# Binding a cysteine-rich Nannocystis protein

A surface of short strands and loops, where acidic side chains lie among small and nonpolar ones, poses a problem of fit: a binder must cover the nonpolar patches without stranding the charges beside them. The target here is such a protein, a Nannocystis sequence listed as the tryptophan synthase alpha chain, possibly just one domain of it. The binder is a 94-residue miniprotein.

Target: MRGASLFGSFVFVSSLALGSCGPPPPPGYCAGPVCGCSGGDNCVLDCPAAGCDAECHDVSNCDAGCGDMCNLSCHNNSNCDLECGDACSVDCESVSNCEVACGADCAVDCRNLSNCDVVMISGEASCEGVGSCEIRCALPDGSTEPASDCGDGRFSCPVGSC

Starting binder: MSILERLRRALARYPNAEAVIDRLTPEVLRYLEELADAHPGYSIYAGTFEIREDGDIDLLIALSDPRRPPRRRRFIIILLRIRDGAIVERRVLR

Predicted complex (target, then binder):
């Protein structure tokens, strides 16, 4: 069994309005494989299944997790902390800080950020308009090393894979 | 290459993939071809499946455009639930 169901059956709308004049907006939610959050302070998106499409925007902090073969998108936030498995596609744009941890065959695109930190076993990452771009390769012993700098803001893992 | 052959390749690393593929009807394969045709230039990049306890199959197919630079890859995700060889639930995420 490789994880949770690929299809979600429920949309969770959490609202509890004690002493307030309207329902608060939902923090983050998943409707099956589609997860999203916008317009709040903190978002936690947890899609443990493969094949999720998750998007955070216009929040202070976004913490998103996913399995394999996911699309993760983070934009117009202060901070993004993104985790996923293998073969993920990650897009960080117009945030202060984007931190990404993923497995093999990752594709990470950082654009217009202050700080982009990526750890992956293998894959490619790019930085465009990024103040601090730190791309590292995860090794079998649990340590990391700087990714190969392939020029033009492109980085790859494992080292030497350009 | 046919859609069936592409699907076989995408699932090849999973030990019971052939049993799952054998349970797909021509209607399912035709639907996958229609989706591939609707997204010109995209091809099957990867996939996975889960055989549920009730016998339904959840099938995931990720399409990508190989003309994009690898670092800018984005999936079109196709999710199918298959019961008795027929699609009973479908979702396309872009």
């Amino acid at each position: 069994m490789r994880g949770a169901s690929l299809f979600g059956s429920f949309v969770f709308v959490s609202s509890l309005a004690l002493g307030s004049c309207g329902p608060p907006p939902p923090p983050g939610y998943c409707a099956g494989p589609v997860c999203g959050c916008s317009g709040g302070d903190n978002c936690v998106l947890d899609c443990p299944a493969a094949g999720c499409d998750a998007e955070c925007h216009d929040v202070s902090n976004c913490d998103a997790g996913c399995g394999d073969m996911c699309n993760l998108s983070c934009h117009n936030n202060s901070n993004c902390d993104l985790e996923c498995g293998d073969a993920c596609s990650v897009d960080c744009e117009s945030v202060s800080n984007c931190e990404v941890a993923c497995g093999a065959d990752c594709a990470v695109d950082c654009r217009n950020l202050s700080n982009c930190d990526v750890v992956m076993i293998s894959g490619e990452a790019s930085c465009e308009g990024v103040g601090s771009c730190e791309i590292r390769c995860a090794l079998p012993d649990g340590s990391t090393e700087p990714a190969s700098d392939c020029g033009d803001g492109r980085f790859s893992c494992p080292v030497g894979s350009c | 290459m046919s859609i069936l052959e592409r699907l076989r390749r995408a699932l090849a690393r999973y030990p019971n993939a052939e049993a799952v593929i054998d349970r797909l009807t021509p209607e399912v394969l035709r639907y996958l071809e229609e989706l591939a045709d609707a997204h010109p230039g995209y091809s099957i990049y990867a996939g996975t499946f889960e055989i549920r306890e009730d016998g339904d199959i959840d099938l995931l197919i990720a399409l990508s455009d190989p003309r994009r630079p690898p670092r800018r890859r984005r999936f079109i995700i196709i999710l199918l639930r298959i019961r008795d060889g027929a699609i009973v639930e479908r979702r396309v995420l872009r």

All structures and changes in binding described here are predicted, not measured. Each variant is made from the working design, the best so far, and compared with it. Substitutions are always in the binder.

## F75V

The F75V variant is predicted to bind far more weakly than the working design. The binder's loop residue F75 lies against target M69 and A87, and its backbone hydrogen-bonds to target N71. With valine, no reliable complex emerges, perhaps because a short, branched side chain cannot span the patch that the ring covers.

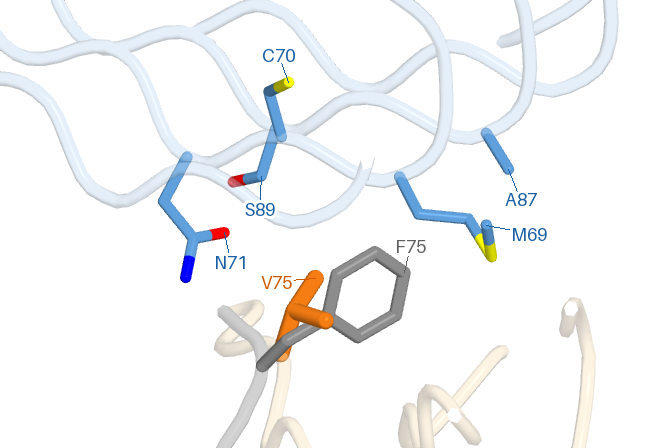
F75V near target M69, N71 and A87, with the old side chain gray, the new one orange and target residues blue. These views use one predicted model apiece and draw its polar contacts as dashes; the description keeps to bonds found in a majority of the models.

## L60I

By the model's reckoning, L60I makes a stronger binder. In the binder's second strand, leucine touches target L6, A50, G51 and M69, whereas isoleucine keeps only A50 and M69. Lost contacts do not explain a gain, but β-branched residues favor strands, so isoleucine may steady this one. L60I enters the working design.

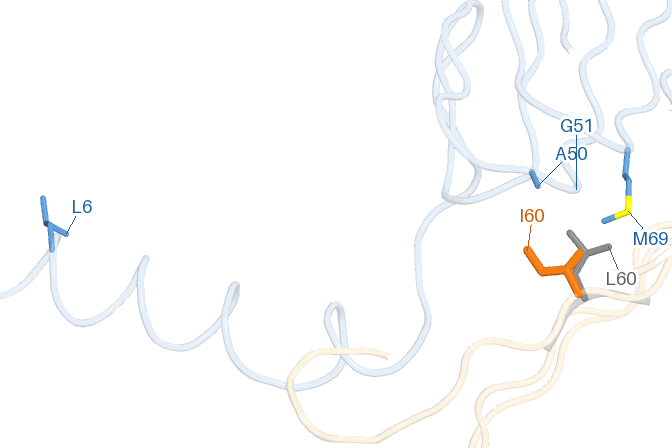
L60I beside target L6, A50, G51 and M69.

## R73H

With R73H, computed binding comes out far weaker. From its loop, the arginine forms a salt bridge with target D105, hydrogen-bonds to S89 and to the backbones of C88 and D105, and rests on A107. Histidine retains only a bond from its own backbone to S89. Shorter and mostly neutral, it probably cannot replace arginine's charged, many-donor tip.

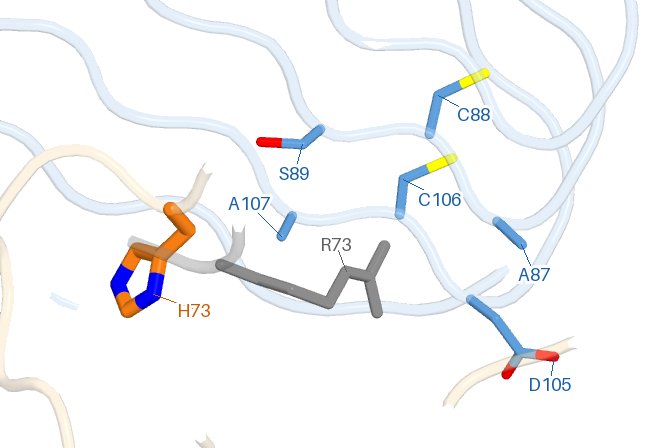
R73H near target C88, S89, D105 and A107.

## R67Q

Given R67Q, the binder is expected to bind no differently. Neither residue makes a lasting target contact from this loop position, so the charge seems dispensable here. The working design keeps R67.

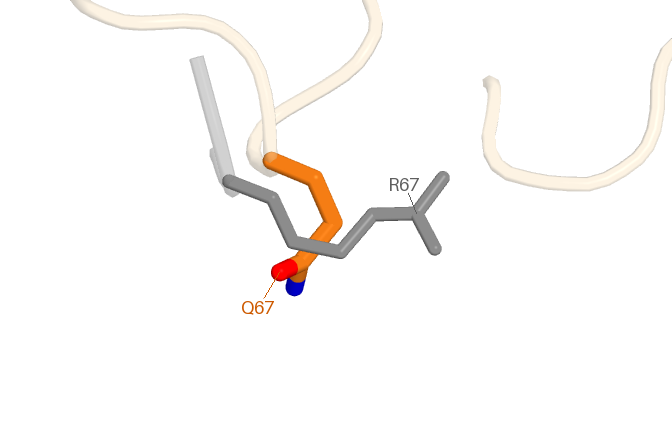
R67Q, with no target residue close enough to draw.

## R94S

For R94S, predicted binding is far weaker. The binder's terminal arginine only grazes target D53, yet the serine variant has no dependable bound arrangement. Lost attraction to an acidic surface may contribute, but so faint a contact does not explain the size of the effect.

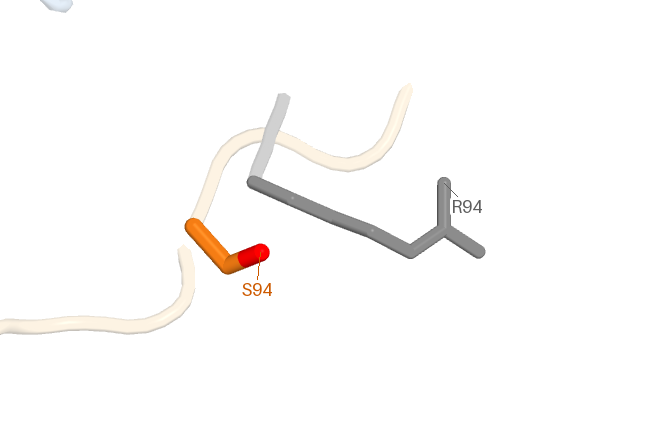
R94S, with no target residue close enough to draw.

## I77V

The model rates I77V a much weaker binder. Both side chains, in the third strand, rest on target G51, but with valine the binder shifts and its A62 meets target M69. Glycine has no side chain to offer, so isoleucine's extra carbon may be needed to fill the space above it.

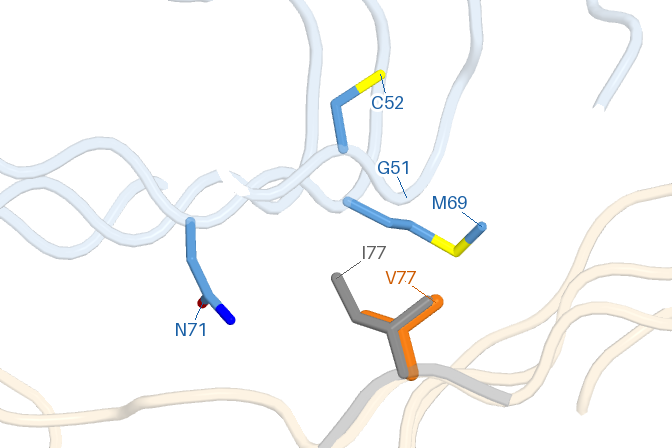
I77V near target G51 and M69.

## Y45H and F75M

With Y45H and F75M together, predicted binding comes out far weaker. Y45, in the binder's first strand, touches and hydrogen-bonds to target D105, while F75 covers target M69 and A87. The variant yields no trustworthy complex, and this result alone cannot divide the blame.

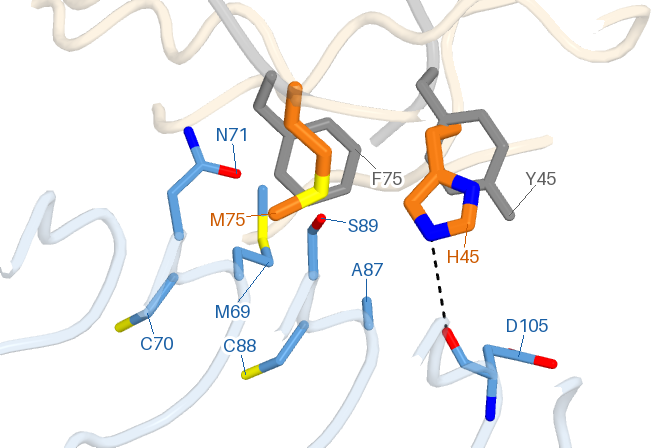
Y45H and F75M near target M69, A87 and D105.

## Y45H and P70V

Given Y45H and P70V, the binder is predicted to bind less well. H45 touches target A87 and bonds to the backbone of D105 instead of its side chain. The loop proline only brushes target A107 and E124, whereas valine contacts both, plus V108, D109 and S126. However, the binder shifts, and its R73 trades hydrogen bonds to target C88, S89 and D105 for a salt bridge with E124. That exchange may be costly, though neither substitution is isolated.

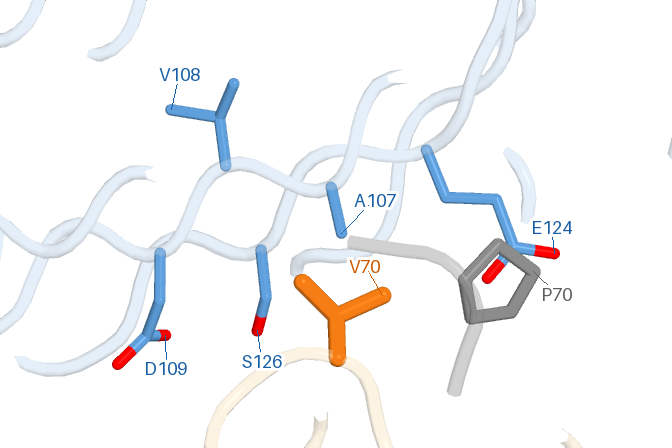
P70V near target A107, D109, E124 and S126, with the old binder overlaid on the new pose.

## Y14R and A36L

The variant carrying Y14R and A36L is predicted to bind more strongly. Position 14 lies in a loop and position 36 in the third helix, and neither holds a steady target contact before or after. The contacts offer no explanation, although added positive charge or a steadier helix might help. Both substitutions are carried forward, with the credit unassigned.

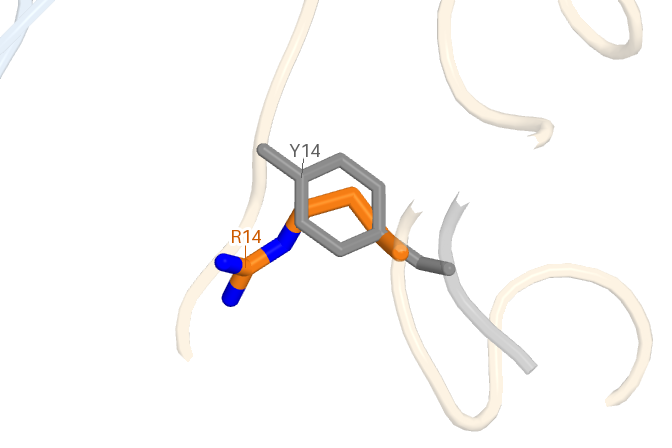
Y14R, with no target residue close enough to draw.

## F75W

By the model's reckoning, F75W is a far weaker binder. Tryptophan keeps phenylalanine's contacts, reaches target C88, S89 and A107, and hydrogen-bonds to the backbone of A87. Meanwhile, binder Y45 switches its hydrogen bond from the side chain of target D105 to its backbone, and binder R71 leaves target S126. The larger ring may unsettle its neighbors.

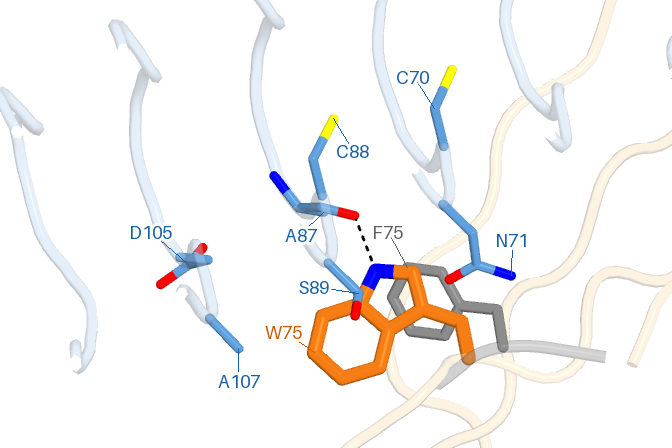
F75W near target A87, C88, S89 and A107.

## F75M

With F75M alone, computed binding comes out weaker. Methionine preserves the original contacts and adds packing against target C70, N71, C88 and S89, but binder Y45 and R71 slip as they do with tryptophan. It is the least damaging replacement so far, plausibly because it resembles phenylalanine in size and nonpolarity while lacking the rigid, flat ring.

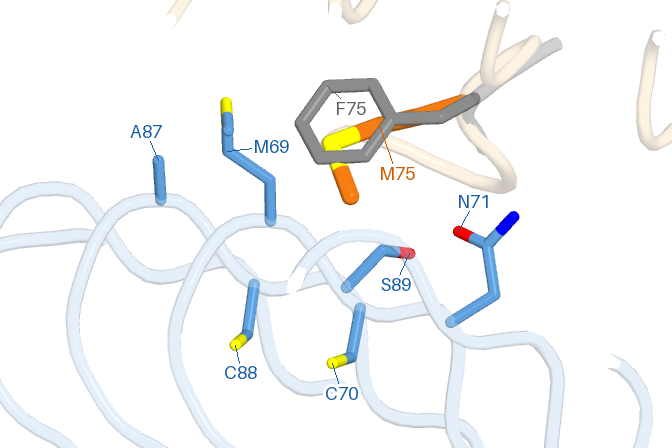
F75M near target M69, N71, A87 and S89.

## A46V and L93W

Given A46V and L93W, the binder is expected to bind far worse. A46, in the first strand, sits against target M69, and L93, in the fourth, against target P33 and V34. No credible complex forms with both enlarged. Either might overcrowd a close fit.

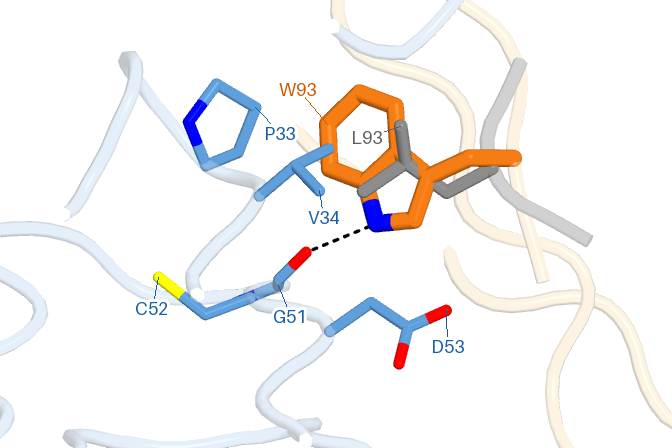
L93W near target P33, V34 and D53.

## Y45H

For Y45H alone, predicted binding is far stronger. Histidine gives up tyrosine's packing against target D105 but keeps the hydrogen bond. Binder A62, R71 and F75 gain contacts with target M69, D109 and C88, respectively. Binder R71 and R72 also move away from the like charges of target R154 and R111, although R72 loses a salt bridge to E128.

The smaller ring may let the binder settle more closely while still satisfying D105. The earlier paired losses thus probably reflect the partner substitutions or the combinations, though those variants also lacked Y14R and A36L. Y45H joins the working design.

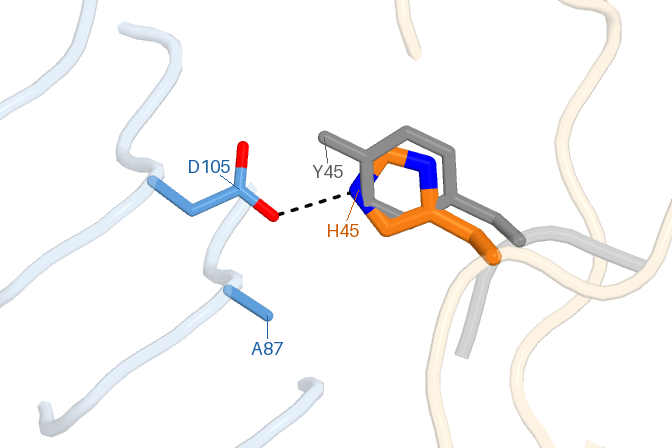
Y45H beside target A87 and D105.

## R73D

The model rates R73D a much weaker binder. Arginine's salt bridge and hydrogen bonds vanish, leaving aspartate in glancing contact with target S89. The binder shifts, and its R71 loses target D109 and S126. As with histidine, reach and positive charge are missing, and target D105 probably repels the new carboxylate.

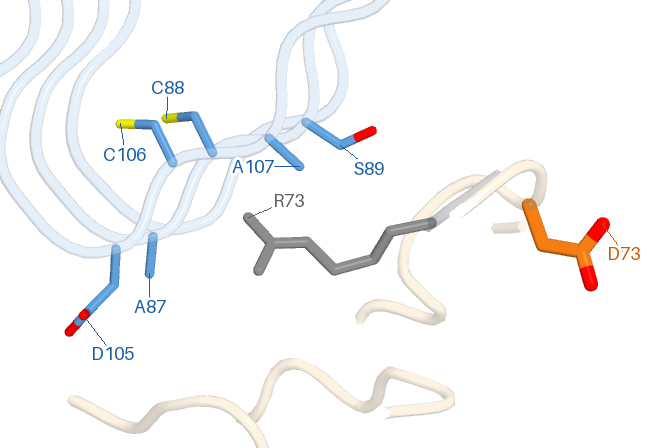
R73D near target S89, D105 and A107.

## I77V with H45 in place

With I77V in the updated working design, computed binding again comes out far weaker. Valine still touches target G51, and this time the binder stays in place. The contacts do not reveal the cause, but the repeated loss supports a need for isoleucine's full volume.

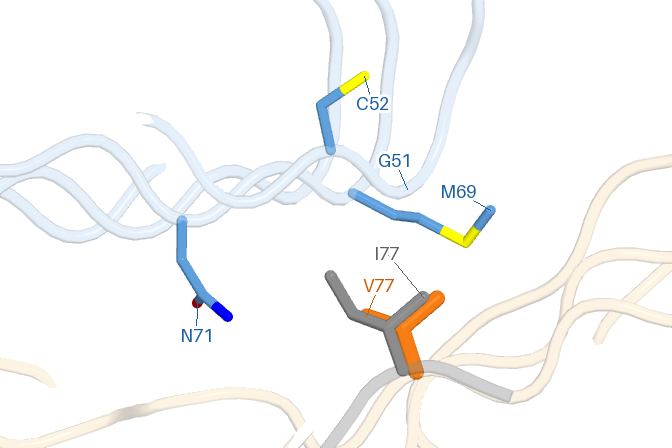
I77V near target G51, C52 and M69.

## F75K

Given F75K, the binder is expected to bind far worse. Lysine keeps phenylalanine's contacts with target M69, N71, A87 and C88, adding hydrogen bonds to S89 and the backbone of A87. Yet binder H45 loses its bond to target D105, and binder P70 and R71 release target E124 and S126. The new bonds probably cannot repay the cost of stripping water from a charge in a largely nonpolar site.

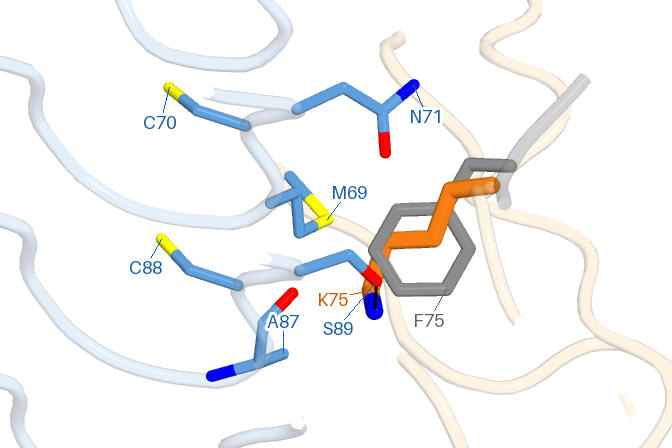
F75K near target M69, A87, C88 and S89.

## H45L

For H45L, predicted binding is far weaker. Leucine touches target A87 and D105, but its side chain cannot hydrogen-bond. The binder shifts, and its R73 loses side-chain bonds to target S89 and the C88 backbone, despite gaining a salt bridge to E124. Since tyrosine and histidine can both bond to D105, position 45 appears to need a donor.

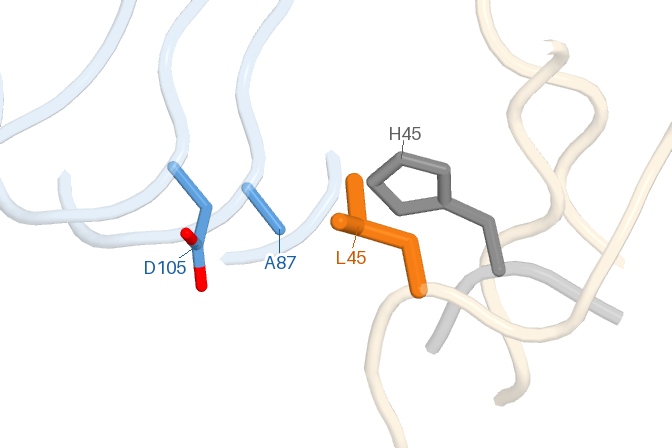
H45L beside target A87 and D105.

## The resulting design

The best design carries Y14R, A36L, Y45H and L60I. It is predicted to bind far more strongly than the starting binder, with a confidently modelled interface.

Final binder: MSILERLRRALARRPNAEAVIDRLTPEVLRYLEELLDAHPGYSIHAGTFEIREDGDIDLIIALSDPRRPPRRRRFIIILLRIRDGAIVERRVLR

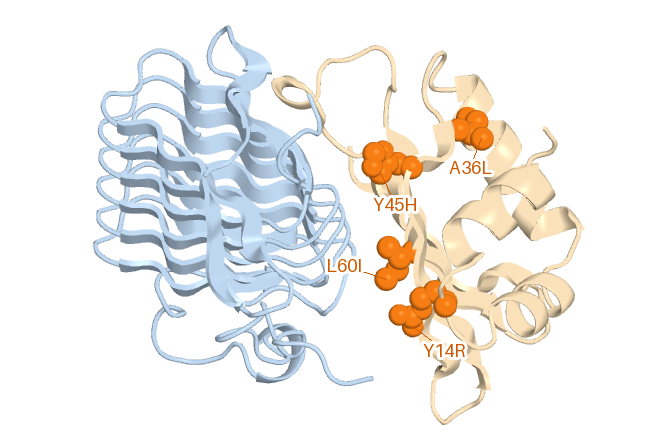
The whole final complex, with the target pale blue, the binder pale orange and the side chains that differ from the start as orange spheres.

## What this target asks of a binder

Around target D105, the predictions favor a compact hydrogen-bond donor, histidine, at binder position 45, and arginine at 73, whose long, charged side chain also engages target C88 and S89. Binder R74 supplies another salt bridge, to target D53, though it was never varied.

Target M69 centers a nonpolar patch covered by binder A46, T48, I60, A62 and F75. The predictions favor isoleucine over leucine at 60 and phenylalanine over every alternative tried at 75. Alongside, binder I77 covers target G51, and binder L93 covers target P33 and V34.

The predictions argue against shortening binder I77, replacing R94 with serine, enlarging A46 and L93 together, or placing a charge at 75. They also caution against prizing extra contacts: several variants gain them locally while disturbing the hydrogen bonds around target D105, and are predicted to bind less well.